# Side-chain changes in a minibinder against an RlpA-like lipoprotein

The target was an RlpA-like lipoprotein from Orchesella cincta.

Target sequence: MKPILLTAFVLTISIAAVHGETGECSWYGAEGEIPQGWPTACGEGFDRFAMKAAHKTLPCGTKIRVRNLDNGKTVEVTINDRGPFTPGRIVDLTYEAFGYVEDRDRGRFPCDYEIL

Starting binder sequence: MSEEEEKKAAEIYRRLGENEEEFEENPLALARKGYGAKEFAAAARLVREGVDVDSLSYDELLEKVEEVLQ

Predicted structure:
Amino acid sequence: MKPILLTAFVLTISIAAVHGETGECSWYGAEGEIPQGWPTACGEGFDRFAMKAAHKTLPCGTKIRVRNLDNGKTVEVTINDRGPFTPGRIVDLTYEAFGYVEDRDRGRFPCDYEIL
Amino acid sequence: MSEEEEKKAAEIYRRLGENEEEFEENPLALARKGYGAKEFAAAARLVREGVDVDSLSYDELLEKVEEVLQ
């Protein structure tokens, strides 16, 4: 009588490929800080009112959903610039994008993001 | 920002990007090679603060820009 070989369970853990870092989010593009249309590091024209963000390493054109961990609000942005370079900061949102999820006078908030 | 300040900030921005050979071996330098809008903002702030950027070496200029970016 042959023992039945128990096949190991194929547990495909789909680690959510959407997991980004956790850190702090801030914003840039205050009025007069950068001329509208100035080249971003991705070669686009900077627009402080566009739904864009800076990230150190995500490819240009990557779409992410940023979550404010203090209030649960989210905003979707596309990476078109590099930075921030301050330790602990992971995303710099444009002036417009930041306003959807936090008071700009706060300057920063704890965040994570998912890659869309 | 005045036109004169903008021209000076743009000059700083171009200086930061012109020495590509120093950054080829460093992946972080590739990100800085394409210097974006944040580097322009840092350069503009240095100009507004009265820093004599024409007297700085490349390494000194880079250090001051990095301090502003933090």

All structures and effects described here came from computational prediction, and none was confirmed by experiment.

## Tyr35Phe and Ala37Val

The first variant removed the hydroxyl from binder loop residue Tyr35 and enlarged Ala37 in helix 3. Neither had assignable contacts, because the starting design, the initial parent, could not be placed reliably on the target. The predicted effect on binding was neutral. Placement remained uncertain, and the parent was kept.

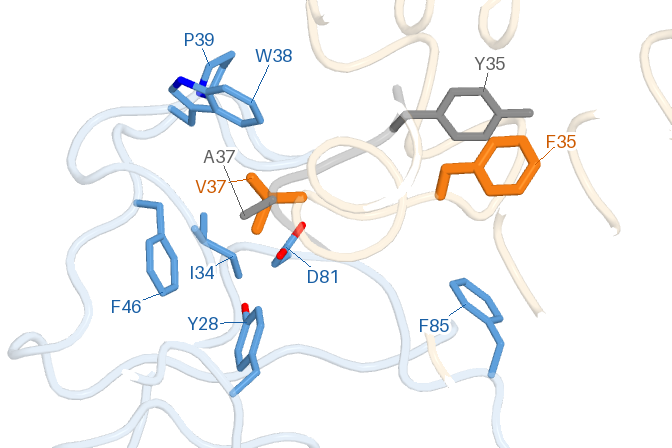
Ala37Val and Tyr35Phe with target Ile34, Trp38, Pro39 and Phe46; close-ups show old side chains in gray, new ones in orange and target residues in blue. The close-ups each come from a single predicted structure, whose polar contacts are dashed; a bond that most other predictions lack is treated as absent in the text.

## Gly36Val and Phe40Leu

Binder loop residue Gly36 gained a branched side chain, and Phe40 in helix 3 lost its ring. Their original contacts were likewise undefined. Against the target, this variant was predicted to perform worse than the parent. It also lacked a dependable binding mode, so contacts could not explain the decline.

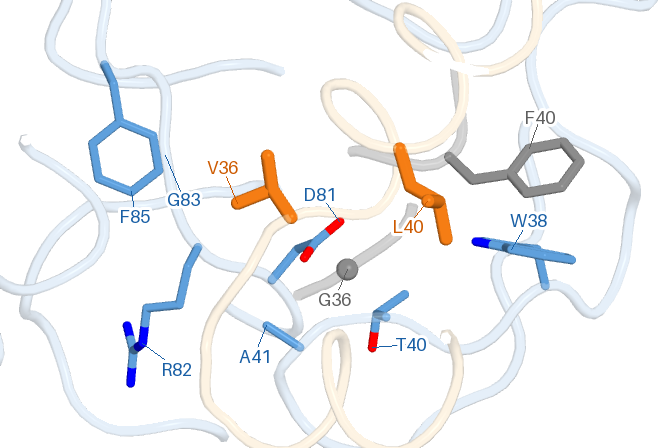
Gly36Val and Phe40Leu with target Trp38, Asp81, Arg82 and Phe85.

## Arg14Tyr and Ala31Val

Binder Arg14 in helix 1 became aromatic, and Ala31 in helix 2 gained two methyl groups. Neither had a known partner on the target. Under these changes, predicted affinity moved upward, and the variant became the parent.

A defined complex now emerged. Binder Val31 packed against target Pro39 and Gly43, while binder Tyr14 only grazed target Trp38. A compact nonpolar group plausibly suited the proline ring and exposed glycine backbone, although neither change was tested alone.

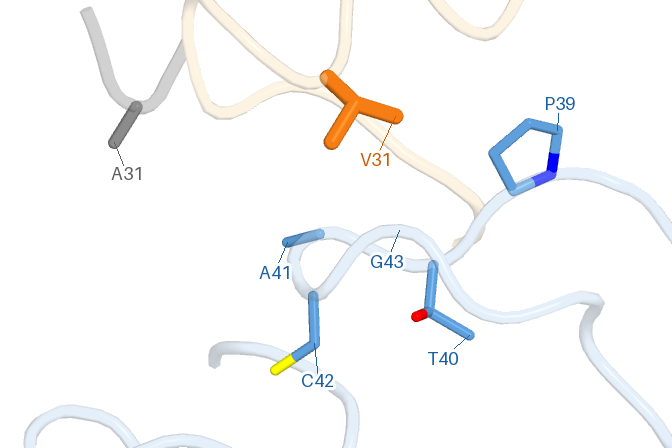
Ala31Val with target Pro39 and Gly43, the old binder superimposed on the new pose.

## Leu28Met and Gln70Arg

Binder Leu28 in helix 2 had rested on target Pro39. The binder's terminal Gln70 had packed against target Phe85 and formed a backbone hydrogen bond to target Thr86. With Leu28Met and Gln70Arg, predicted binding came out much stronger, and both changes were carried forward.

Binder Met28 retained target Pro39 and also reached target Gly43. Binder Arg70 kept the hydrogen bond but lost the packing. The longer, flexible methionine may have covered the target surface more fully, but its contribution could not be separated from that of the arginine.

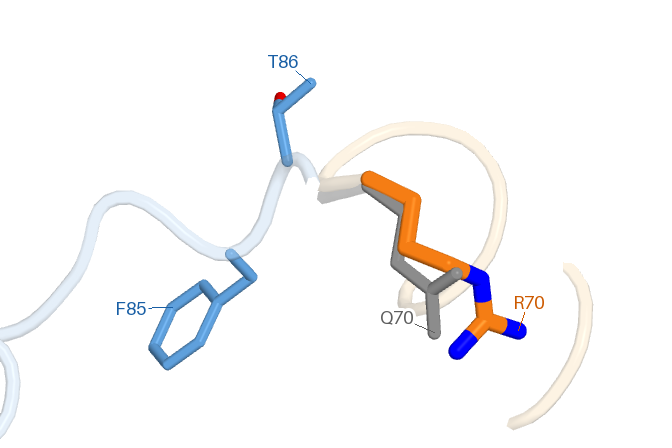
Gln70Arg with target Phe85 and Thr86.

## Leu69Glu and Arg70Gln

Binder Leu69 in helix 4, which lay against target Phe85, became acidic. Binder Arg70, hydrogen-bonded through the backbone to target Thr86, reverted to glutamine. Carrying both changes, the binder formed a far weaker predicted interaction than the parent.

Both contacts persisted, so the loss was not explained by a missing partner. A carboxylate was probably a poor substitute for leucine against an aromatic ring, and removing the arginine's charge may have added to the cost.

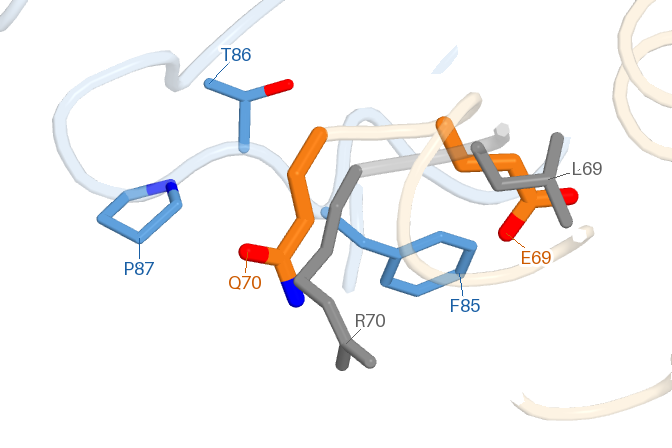
Arg70Gln and Leu69Glu with target Phe85, Thr86 and Pro87.

## Val31Tyr and Phe40Thr

This variant enlarged binder Val31, which touched target Pro39 and Gly43, and shrank binder Phe40, which packed against target Pro35 and Trp38. The predicted consequence for complex formation was a large loss.

The binder shifted. Its Tyr31 hydrogen-bonded to the backbone of target Pro39 and contacted target Pro39, Thr40 and Ala41, while its Thr40 hydrogen-bonded to target Trp38. Binder Ala37 traded its backbone bond with target Pro39 for one to target Asp81. Binder Glu39 and Ala41 picked up target Phe85 and Trp38, respectively, but binder Glu6 and Tyr13 lost their packing. The new contacts apparently did not compensate for the original nonpolar fit.

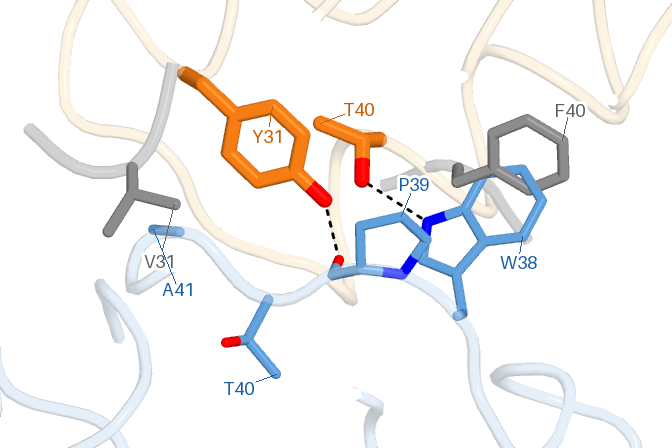
Val31Tyr and Phe40Thr with target Trp38, Pro39, Thr40 and Ala41, the old binder superimposed on the new pose.

## Tyr13Leu and Lys38Phe

Binder Tyr13 in helix 1 had packed against target Trp38. Binder Lys38 in helix 3 had contacted target Tyr28, Arg82, Gly83 and Asp92, forming a salt bridge with the aspartate. Tyr13Leu with Lys38Phe was predicted to be highly unfavorable for binding.

No reliable complex remained. Phenylalanine could not supply the charge pairing, and leucine removed an aromatic partner from the tryptophan; either could have been responsible.

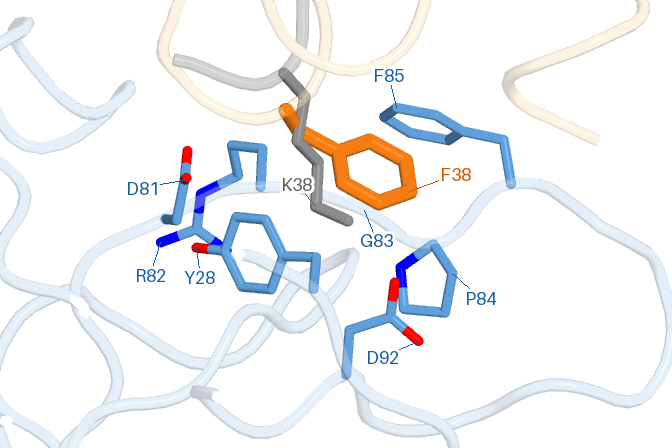
Lys38Phe with target Tyr28, Arg82, Gly83 and Asp92.

## Pro27Trp and Phe40Tyr

Binder Pro27 in helix 2, which sat against target Trp38 and Pro39, became tryptophan. Binder Phe40, beside target Pro35 and Trp38, gained a hydroxyl. The variant was predicted to perform far worse than the parent, and its position on the target became uncertain. Both changes added bulk around the same target tryptophan and may have crowded it.

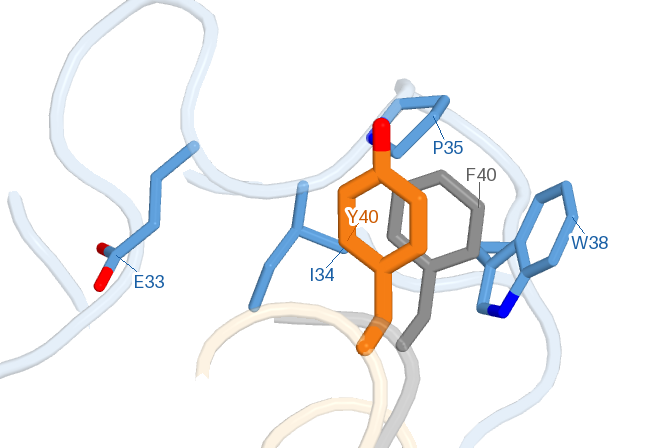
Phe40Tyr with target Ile34, Pro35 and Trp38.

## Glu6Ile and Phe40Tyr

Phe40Tyr was next paired with a change at binder Glu6 in helix 1. Both original residues had contacted target Pro35. Under Glu6Ile and Phe40Tyr, predicted affinity fell sharply, and no convincing binding mode was found. Two losses sharing Tyr40 suggested that its hydroxyl fitted poorly in this nonpolar site, though the accompanying changes could also have caused them.

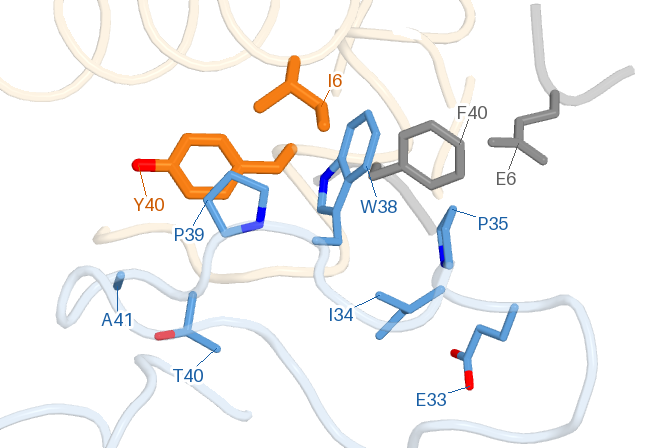
Phe40Tyr and Glu6Ile with target Ile34, Pro35 and Trp38.

## Ala37Pro and Arg70Gln

Binder Ala37 had nestled against target Ile34 and Phe46 and shared a backbone-to-backbone hydrogen bond with target Pro39. Binder Arg70 had made the bond to target Thr86. With Ala37Pro and Arg70Gln, predicted binding came out much weaker than for the parent.

The complex was no longer well defined. Gln70 had been compatible with a defined complex in earlier designs, making proline the likelier cause. Proline lacks an amide hydrogen and restricts the backbone, which could have disrupted the pairing with target Pro39.

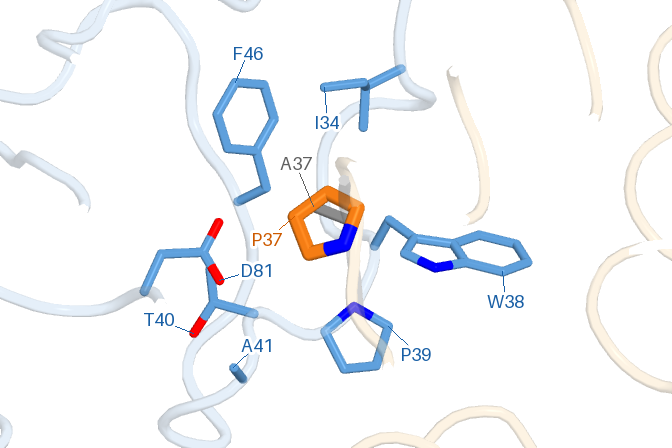
Ala37Pro with target Ile34, Pro39 and Phe46.

## Tyr13Met and Tyr14Phe

Binder Tyr13 had packed against target Trp38, which binder Tyr14 only brushed. Carrying Tyr13Met and Tyr14Phe, the binder had a far weaker modelled interaction and no settled placement. Losing the ring at the closer contact seemed the more probable cause, although a role for the Tyr14 hydroxyl was not excluded.

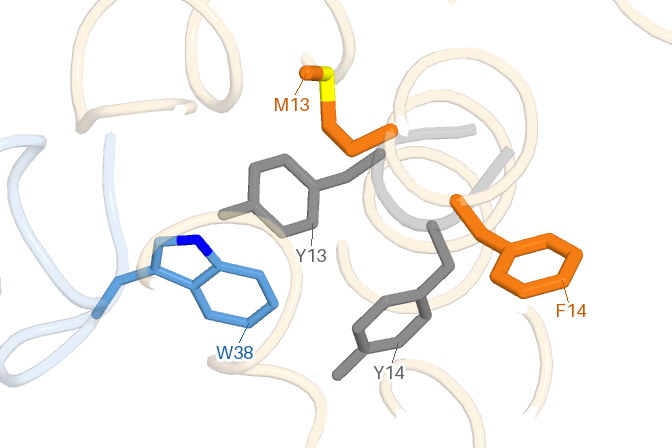
Tyr13Met and Tyr14Phe with target Trp38, the variant superimposed on the earlier design's pose.

## Tyr13Asn and Ala41Met

Binder Tyr13, next to target Trp38, became small and polar. Binder Ala41 in helix 3, which touched target Glu33 and Ile34, was lengthened to methionine. The computed result was a large loss in complex formation, with no trustworthy pose. Asparagine probably covered the tryptophan poorly, and methionine may have exceeded the space available to alanine.

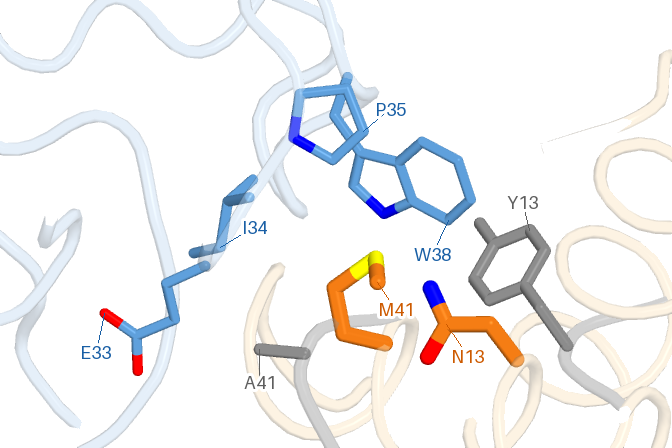
Ala41Met and Tyr13Asn with target Glu33, Ile34 and Trp38.

## Met1Lys and Phe40Asp

Charges replaced binder Met1, which contacted target Gly32, and binder Phe40, which lay on target Pro35 and Trp38. The predicted effect on binding was strongly unfavorable, and the binder could not be positioned reliably. Burying aspartate against two nonpolar rings would be costly, a plausible explanation that left the effect of Lys1 unresolved.

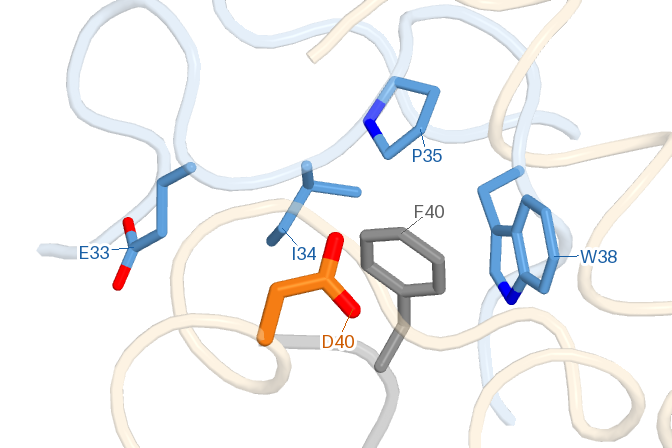
Phe40Asp with target Pro35 and Trp38, the variant superimposed on the earlier design's pose.

## Tyr13Trp and Pro27Ile

Binder Tyr13 and Pro27 had both touched target Trp38, with the proline also meeting target Pro39. The Tyr13Trp and Pro27Ile variant was predicted to perform much worse than the parent, and its contacts could not be assigned. Both replacements offered ample nonpolar surface, suggesting that shape mattered here as well as hydrophobicity.

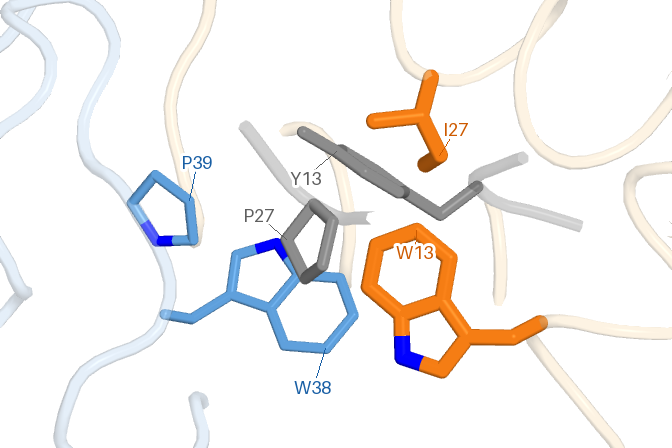
Tyr13Trp and Pro27Ile with target Trp38 and Pro39, the variant superimposed on the earlier design's pose.

## Tyr13Phe and Phe40Ile

Binder Tyr13 lost its hydroxyl, and binder Phe40 became branched and aliphatic. Both had packed against target Trp38, and Phe40 against target Pro35 as well. Under these changes, predicted affinity dropped steeply, leaving no clear binding mode. Isoleucine may have failed to reproduce the flat face of phenylalanine, or the tyrosine hydroxyl may have mattered in a way its contacts did not reveal.

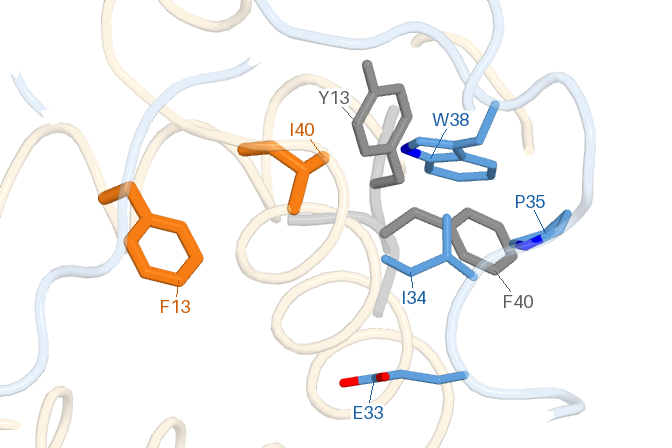
Phe40Ile and Tyr13Phe with target Pro35 and Trp38.

## Glu24Lys and Met28Trp

The charge was reversed at binder Glu24, a loop residue without persistent target contacts. Binder Met28, resting on target Pro39 and Gly43, became tryptophan. With both changes, predicted binding came out stronger, and this variant became the parent.

Binder Trp28 kept both contacts and extended to target Glu44 and Gly45, whereas binder Lys24 still had no steady partner. The broad indole probably suited this glycine-rich strand, although a longer-range electrostatic contribution from the lysine remained possible.

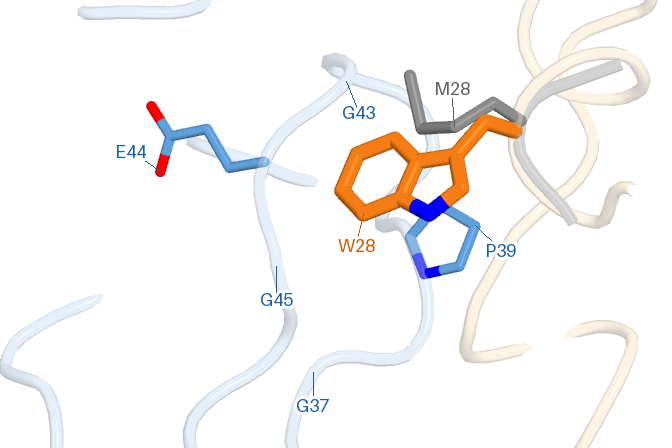
Met28Trp with target Pro39, Gly43, Glu44 and Gly45.

## Ala37Val and Leu69Tyr

Binder Ala37 had packed against target Ile34 and Phe46 and hydrogen-bonded to the target Pro39 backbone. Binder Leu69 had contacted target Phe85. Carrying Ala37Val and Leu69Tyr, the binder formed a much weaker predicted interaction than the parent and lost its defined placement.

Either larger side chain may have been too bulky. Ala37Val had appeared in the neutral first variant, but that parent had no established interface to disturb.

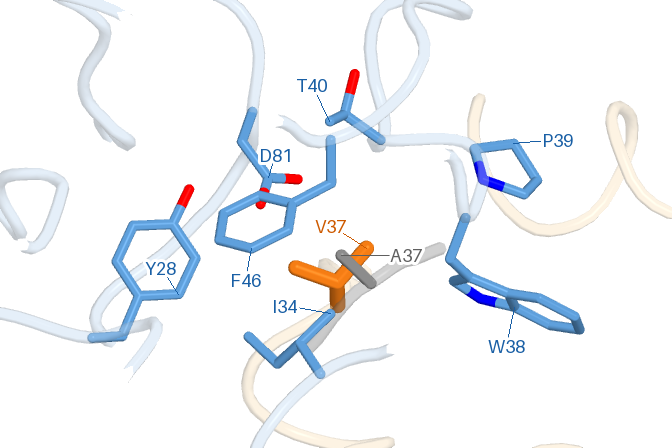
Ala37Val with target Ile34, Pro39 and Phe46.

## The resulting design

The best design overall was the Glu24Lys and Met28Trp variant, which differed from the start by Arg14Tyr, Glu24Lys, Leu28Trp, Ala31Val and Gln70Arg. Its predicted binding was far stronger than that of the starting design, and its interface was modelled with confidence.

Final binder sequence: MSEEEEKKAAEIYYRLGENEEEFKENPWALVRKGYGAKEFAAAARLVREGVDVDSLSYDELLEKVEEVLR

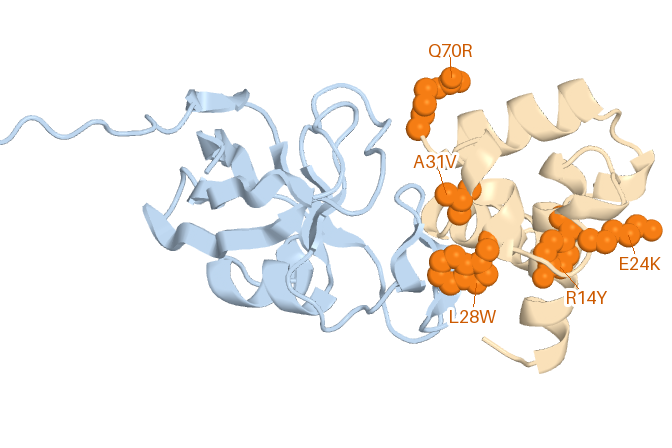
The whole final complex, with the target in pale blue, the binder in pale orange and side chains that differ from the start as orange spheres.

## What the predictions favored against this target

The predictions favored close nonpolar packing around target Pro35, Trp38 and Pro39. Binder Tyr13, Pro27 and Phe40 surrounded the tryptophan, and every variant that replaced one of them lost ground, even with a similar residue. The target strand from Gly43 to Gly45 offered room for growth: designs improved as binder position 28 went from leucine to methionine to tryptophan, alongside a compact valine at binder position 31.

Small side chains were favored at binder Ala37 and Ala41, both against target Ile34, with the Ala37 backbone free to pair with target Pro39. Binder Lys38 supplied a positive charge for target Asp92. At the margins, binder Leu69 covered target Phe85, binder Arg70 made a backbone hydrogen bond to target Thr86, and binder Met1 and Glu6 touched target Gly32 and Pro35, respectively.

On the binder, the predictions argued against polar or charged groups at positions 40 and 69, extra bulk at 27, 37 and 41, tyrosine at 31, and loss of the charge at 38. Because every variant combined two changes, these preferences for individual positions remained inferences.